# Substitutions in a minibinder against a DUF3237 protein

The target is a DUF3237 domain-containing protein from leotiomyceta.

Target sequence: MQVNCKAGLYDDAVPHGIRTAIPIVEGEFRGPRLNGRVINLGADWGLTDPRTNIFSADTRYQIQTYDGAWIYVRTSGASQPGGESHLRVVFETGDRRYYWLNSVVSVAVLNSVLDYEGGYWLQIDVWNLGKEWTETPWVNGTTA

Starting binder: HSLKIARIRIKIEFIKEVRVKRDGVETVKRVVVDSNLRVVDMSGDDDDEEVKRAAREAARELLRRF

Co-folded model of the target and the binder:
Amino acid sequence: MQVNCKAGLYDDAVPHGIRTAIPIVEGEFRGPRLNGRVINLGADWGLTDPRTNIFSADTRYQIQTYDGAWIYVRTSGASQPGGESHLRVVFETGDRRYYWLNSVVSVAVLNSVLDYEGGYWLQIDVWNLGKEWTETPWVNGTTA
Amino acid sequence: HSLKIARIRIKIEFIKEVRVKRDGVETVKRVVVDSNLRVVDMSGDDDDEEVKRAAREAARELLRRF
Repeated sequence: MQVNCKAGLYDDAVPHGIRTAIPIVEGEFRGPRLNGRVINLGADWGLTDPRTNIFSADTRYQIQTYDGAWIYVRTSGASQPGGESHLRVVFETGDRRYYWLNSVVSVAVLNSVLDYEGGYWLQIDVWNLGKEWTETPWVNGTTA
Repeated sequence: HSLKIARIRIKIEFIKEVRVKRDGVETVKRVVVDSNLRVVDMSGDDDDEEVKRAAREAARELLRRF
């Protein structure tokens, strides 16, 4: 019996390279103003450039704060020398409590980290390029 | 100075095709491996440890790229 393992179900040679679909199945997020869970409804449609073998992430997923706000997340960016990835991060939400995320311009560093059971988490540290609104500057009389 | 928005930790899955060649006949099994390198789903009813091992090794290799 000969056994060969190839790229998964969604690894396709496409005009831009090798496209790999990678489900995002769970997670958590913690920050000074942003805390909650990653929802099992997203994926990374990563791209490997066969000319360089560099992997680029291209994700869309959804997070929920512990107080119930829905926030959409999109990331993109490539692996770097030394094994980390650098990402552009975009947030989107209609929730008044987190509306300040819509104007945030963010970058992130992704690393794989080993947990105590010998598995891996992908850890993404997200940074604002500037300073976010402390309070959303609503136009007078506007409701979210 | 930069302000930290959040630390996000995620778990992913790897979907791997394992090609099994036996007596010149090739079949394809779909194996789902989690980021703890455990097989969490496999097509067909067979429990083939060599197929699972191959899928886990491929997932480990992809994890090294992160």

Every structure and outcome here came from computer prediction, with nothing measured at the bench.

## Round 1: Lys4 to Pro, Glu13 to Leu

Given these substitutions, the model expected improved binding, and the variant became the template. In the binder's opening loop, Pro4 stayed against the target's Trp127 but gave up lysine's salt bridge to Asp125. On the binder's first strand, Leu13 kept its backbone hydrogen bond to the target's Pro23 and packed on both that residue and Val25. These nonpolar neighbors plausibly suited leucine better than glutamate.

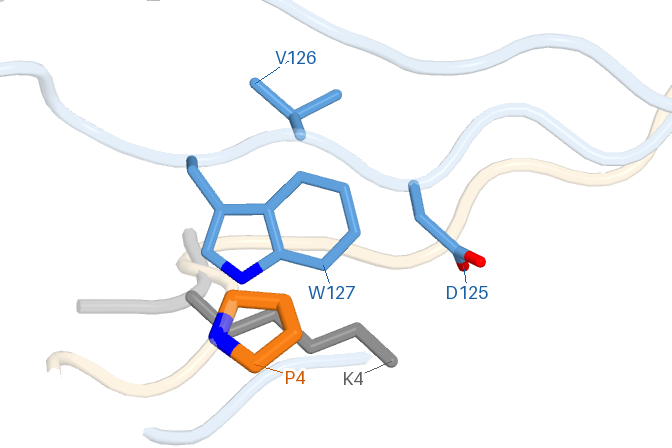
Lys4 to Pro beside the target's Asp125 and Trp127, with the old side chain gray, the new one orange and target residues blue. In every panel, a dashed line is a polar contact in that particular model; the description keeps to bonds found in a majority of the models.

## Round 2: Ala6 to Tyr, Lys11 to Arg

Predicted binding was greatly diminished, and the model could not place the binder reliably. In the template, Ala6 bonded to the backbone of the target's Val126, while Lys11 formed a salt bridge with the target's Asp115. Arginine preserves that charge, so the added bulk at either position may have been the trouble.

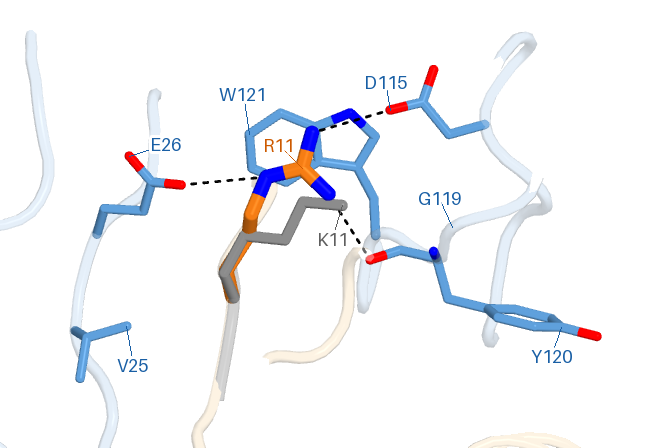
Lys11 to Arg near the target's Glu26, Asp115 and Trp121.

## Round 3: Ile12 to Tyr, Ile15 to Tyr, Ser35 to Phe, Leu63 to Gln

The modelled interaction lost much of its strength against the template. Tyr12 gained hydrogen bonds to the target's Asp44 and Tyr120, but Tyr15 and Phe35 lost their backbone bonds to the target's Leu9 and Tyr120, respectively. On the binder's helix, polar Gln63 abandoned leucine's packing on that same tyrosine, and the binder's Lys11 lost its salt bridge. The losses apparently outweighed the gains.

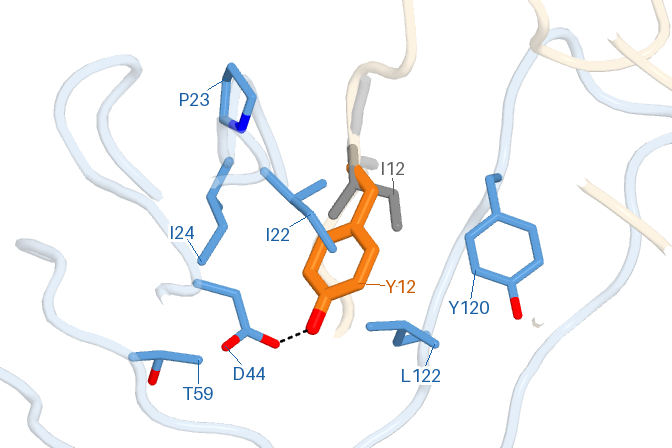
Ile12 to Tyr among the target's Ile22, Ile24, Asp44 and Leu122.

## Round 4: Ile5 to Thr, Arg22 to Ala

This pair made predicted binding weaker. Thr5 kept the backbone bond to the target's Val126 and added a hydrogen bond to Asn128, but lost isoleucine's packing on the valine. Ala22 no longer reached the target's Met1. Both smaller side chains surrendered packing, which may explain the decline.

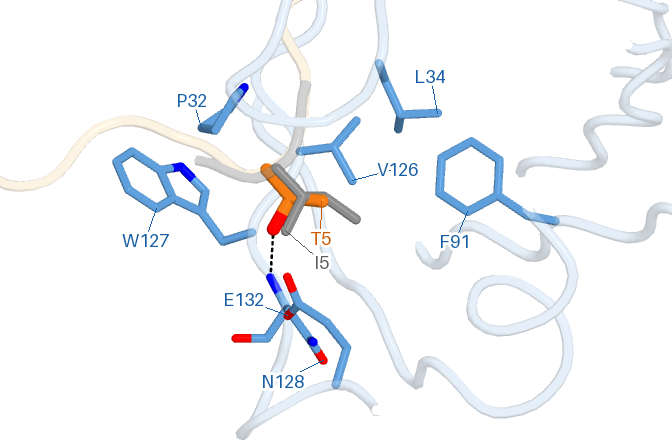
Ile5 to Thr near the target's Val126 and Asn128.

## Round 5: Ile8 to Met, Lys11 to Ile, Glu17 to Phe, Arg19 to Gln

With these four substitutions, the model expected diminished binding. Met8 added packing on the target's Tyr61, and Phe17 lay on the target's Leu9 as glutamate had. Ile11, however, could not reproduce lysine's bonds to the target's Asp115 and Tyr120, and Gln19 lost its backbone bond to the target's Asn4. Extra nonpolar contact seemed a poor exchange for those polar links.

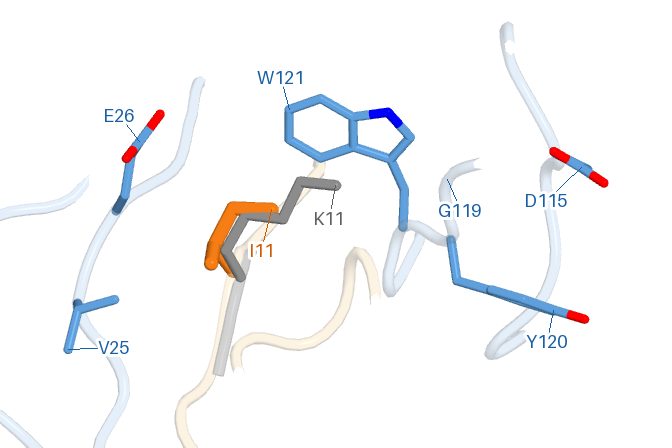
Lys11 to Ile near the target's Val25, Asp115 and Tyr120.

## Round 6: Pro4 to Lys, Ile5 to Pro

Computed binding fell for this mutant. Lys4 only grazed the target's Pro32, without recovering its original salt bridge. Pro5 took over the contact with the target's Trp127 but lost isoleucine's packing and backbone bond to Val126. Proline has no amide hydrogen to donate, so it probably suited the loop better than the paired strand.

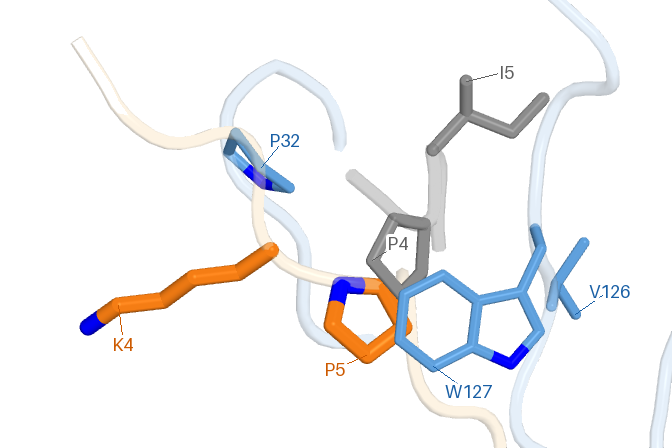
Ile5 to Pro and Pro4 to Lys near the target's Pro32, Val126 and Trp127, with the old binder laid onto the new pose.

## Round 7: Arg9 to Leu, Lys11 to Val

The variant's predicted interaction lost strength against the template. Both positions kept their backbone pairing and still packed on the target's Trp121. But Leu9 lost arginine's hydrogen bond to the target's Gln123, and Val11 lost lysine's bonds to the target's Asp115 and Tyr120. This face of the strand appeared to prefer long side chains with polar tips.

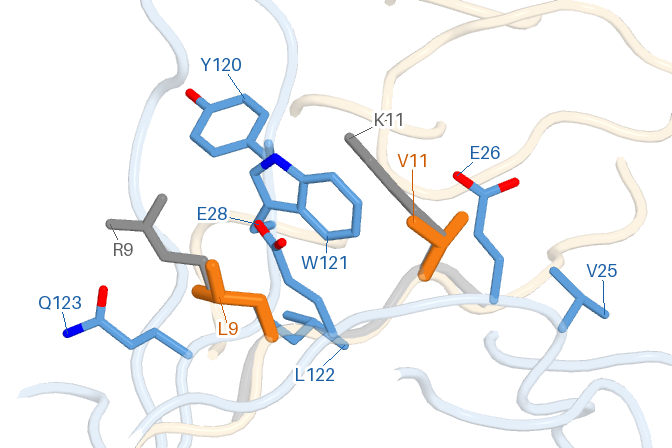
Lys11 to Val and Arg9 to Leu near the target's Glu26, Trp121 and Gln123.

## Round 8: Ile8 to Phe, Ser35 to Leu, Asn36 to Ile, Phe66 to Tyr

These substitutions made predicted binding much weaker, leaving no trustworthy complex. In the template, Ile8 packed on the target's Phe29, Ser35 and Asn36 met the target's Tyr120 and Gly119, and Phe66 lay against a nonpolar patch including the target's Leu122. Crowding or a disturbed loop were possible causes, but neither could be confirmed.

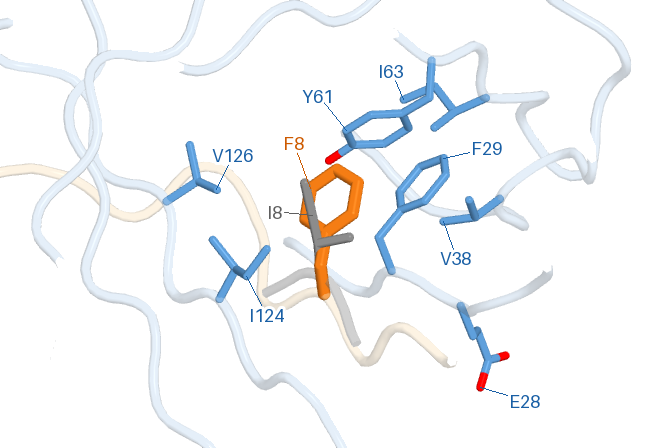
Ile8 to Phe near the target's Phe29, Tyr61 and Ile124.

## Round 9: Ile10 to Met, Leu62 to Met

Given the two methionines, the model expected improved binding, and both entered the template. Met10 kept the packing on the target's Ile24 and the backbone bond to Leu122, while trading side-chain contact with Val38 and Leu122 for Tyr61. Its flexible, unbranched chain may have fitted this hydrophobic site better. Met62 brushed the target where leucine had made no lasting contact, and the binder's Lys16 gained a salt bridge to the target's Asp11.

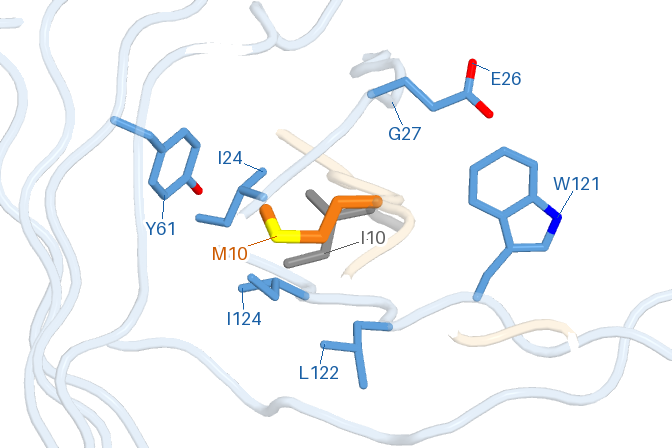
Ile10 to Met near the target's Ile24, Tyr61 and Leu122.

## Round 10: Leu13 to Val, Leu63 to Trp

Predicted binding was roughly preserved, and the template stood. Val13 made the same contacts as leucine. Trp63 extended its packing to the target's Trp121 and Leu122 but lost a backbone hydrogen bond to Ser112, while the binder's Lys11 and Lys16 lost their salt bridges. Gains and losses may have cancelled.

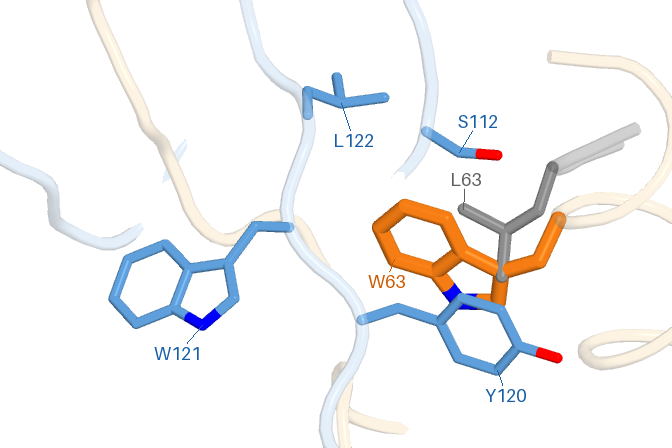
Leu63 to Trp beside the target's Ser112, Tyr120, Trp121 and Leu122.

## Round 11: Ala6 to Ile, Arg19 to Asp

The modelled interaction kept about the strength of the template, so neither substitution was retained. Ile6 added packing on the target's Phe29, Leu34 and Val126. Asp19 replaced a like-charge encounter with the target's Lys6 by a salt bridge. Both looked chemically favorable, and the contacts did not explain the lack of gain.

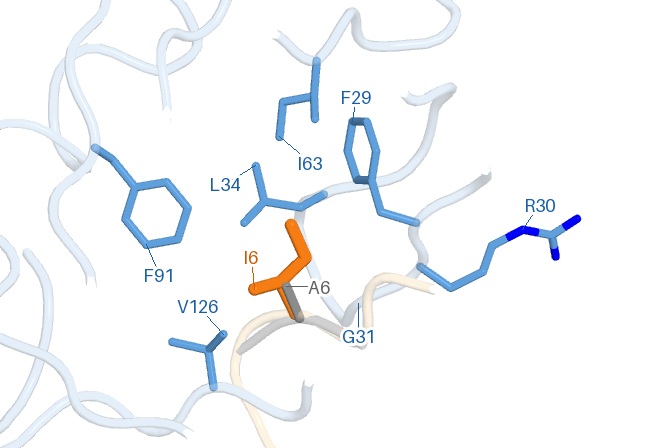
Ala6 to Ile among the target's Phe29, Leu34 and Val126.

## Round 12: Ser2 to Asp, Leu37 to Lys, Ala58 to Arg, Leu63 to Met

This set made predicted binding far weaker, with no dependable docked structure. Leu37 and Leu63 had packed on the target's Tyr120, Ala58 had rested on its Cys5, and Ser2 had grazed its Trp127. Putting long, charged side chains at the nonpolar contacts of positions 37 and 58 was one plausible cause.

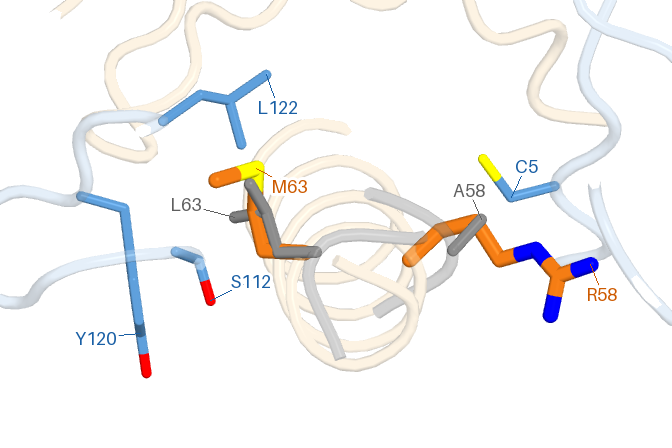
Leu63 to Met and Ala58 to Arg with the target's Cys5, Ser112 and Tyr120.

## Round 13: Lys11 to Ile, Val20 to Ser, Ser35 to Gly, Val51 to Leu

Here the model expected sharply diminished binding and settled on no convincing arrangement. Val20 had packed on the target's Met1, Ser35 had bonded to its Tyr120 backbone, and Val51 had brushed its Val3. Ile11 again removed the charge facing the target's Asp115, but round 5 had survived that with a smaller decline, so the other substitutions probably contributed.

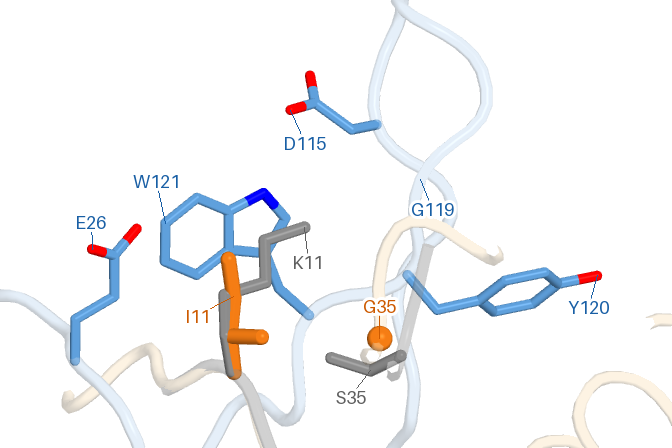
Lys11 to Ile and Ser35 to Gly near the target's Asp115 and Tyr120.

## Round 14: Leu3 to Glu, Lys16 to Phe

Predicted binding was enhanced, and this mutant became the template. Glu3, like leucine, made only glancing contact. Phe16 gave up lysine's contacts with the target's Cys5 and Asp11 to lie on Gly8 and Leu9; glycine leaves room for a flat ring. On either side, the binder's Ile15 and Glu17 formed new backbone bonds to the target's Tyr10 and Gly8, suggesting better strand pairing.

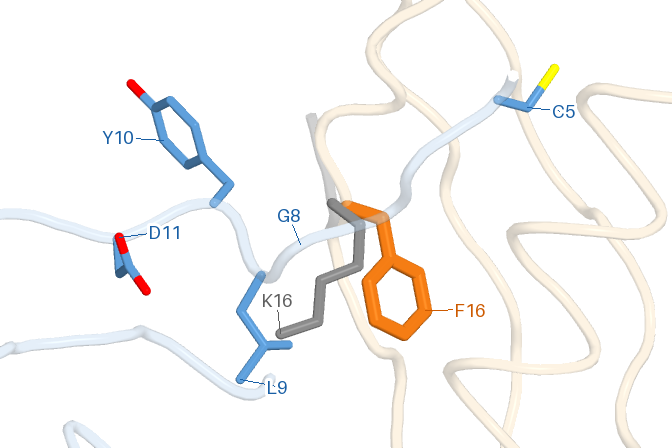
Lys16 to Phe beside the target's Gly8, Leu9 and Asp11.

## Round 15: Ala6 to Ile, Ile12 to Val, Ile15 to Thr, Phe66 to Asn

The variant's computed interaction gained strength over the template, and all four substitutions were kept. Ile6 again packed on the target's Phe29, Leu34 and Val126. Val12 preserved isoleucine's contacts, while Thr15 held on to the target's Tyr10 but let go of Pro23. Asn66 stayed on the target's Ser112 and left Leu122. Ile6 offered the clearest new packing, though it had brought no net gain in round 11 and could not be credited alone.

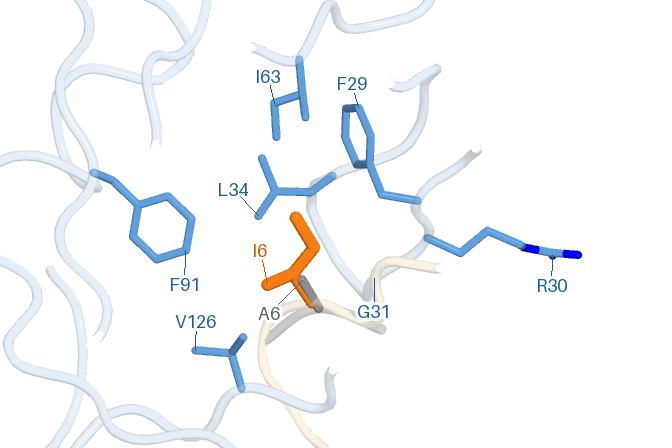
Ala6 to Ile near the target's Phe29, Leu34 and Val126.

## Round 16: Glu50 to Lys, Arg65 to Met

These substitutions made predicted binding weaker. On the binder's helix, Lys50 touched the target's Met1 where glutamate had packed on Val3. Position 65 remained peripheral. Perhaps more important, the binder's Thr15 switched its backbone bond from the target's Tyr10 to Gly8, and the binder's Phe16 left its site, suggesting that the strand had slipped.

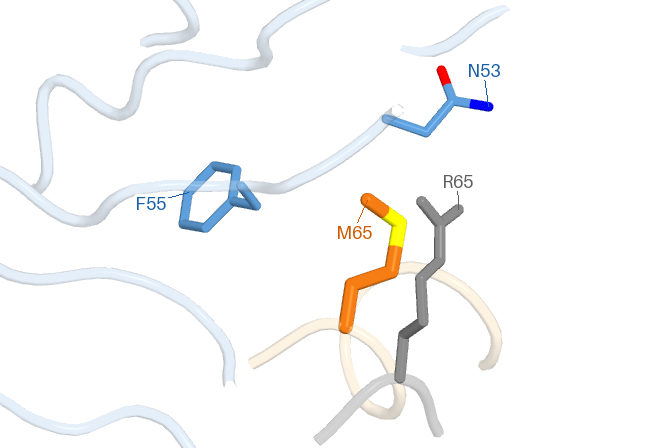
Arg65 to Met with the target's Asn53 and Phe55, the old binder laid onto the new pose.

## Round 17: Arg9 to Glu, Met10 to Ile

Given this pair, the model expected diminished binding. Arg9 had formed a salt bridge with the target's Glu28; Glu9 found one with the target's Arg30 but now faced Glu28 with a like charge. Ile10 returned to its earlier contacts and lost the target's Tyr61. Either could have hurt, and the binder's Thr15 and Phe16 again lost their holds on the target's Gly8–Tyr10 stretch.

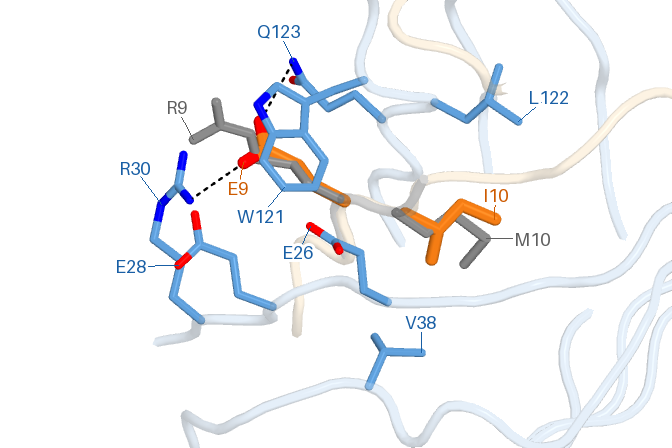
Arg9 to Glu and Met10 to Ile near the target's Glu28, Arg30 and Leu122.

## Round 18: Val12 to Asp, Ala54 to Gly

Predicted binding dropped steeply for this mutant. Asp12 lost valine's packing on the target's Ile22 and Ile24, keeping only Leu122, and a charge was probably costly among such hydrophobic neighbors. Position 54 made only light contact before and after, though glycine may have loosened the helix. The strand pairing around the binder's Thr15 shifted once more.

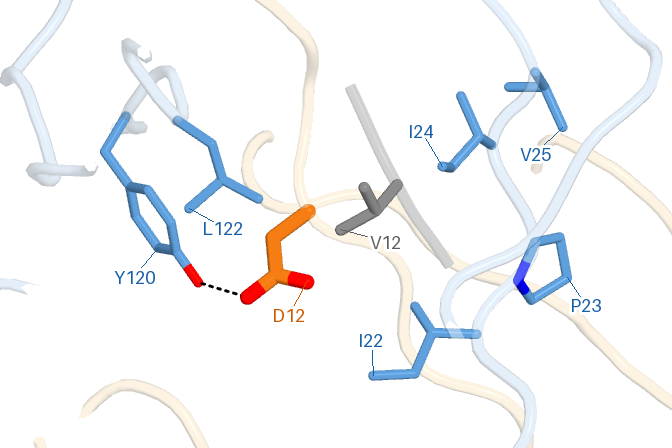
Val12 to Asp among the target's Ile22, Ile24 and Leu122.

## What the predictions favor

The best design came from round 15 and also carried the substitutions of rounds 1, 9 and 14. Its predicted binding was far better than the starting binder's, with a confidently modelled interface.

Final binder: HSEPIIRIRMKVLFTFEVRVKRDGVETVKRVVVDSNLRVVDMSGDDDDEEVKRAAREAAREMLRRN

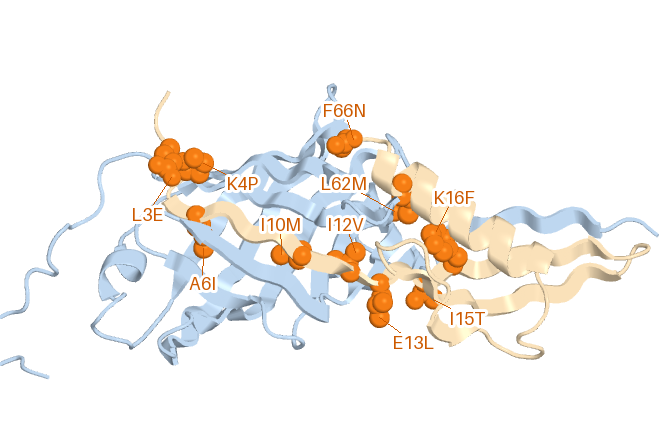
The final complex, with the target pale blue, the binder pale orange and side chains that differ from the start as orange spheres.

The predictions favored a long binder strand, spanning positions 5 to 21, that paired its backbone with the target's strands. On one face, binder positions 6, 8, 10 and 12 suited medium-sized hydrophobic side chains, ending as Ile, Ile, Met and Val against the target's Phe29, Leu34, Tyr61, Ile22 and Ile24. On the other, long basic side chains at 7, 9 and 11 met the target's Asp125, Glu28 and Asp115.

Around this core, the better designs had proline at binder position 4, aliphatic residues at 5 and 13, and phenylalanine at 16 over the target's Gly8 and Leu9. They also kept Ser35 and a hydrophobic residue at 63 against the target's Tyr120.

Most substitutions were tested in company, so the cautions are inferences. The predictions argued against aromatic rings at binder positions 6, 8 and 12, a charge at 12, proline at 5, loss of the basic residues at 9 and 11, and changes that disturb the backbone pairing around 15 to 17.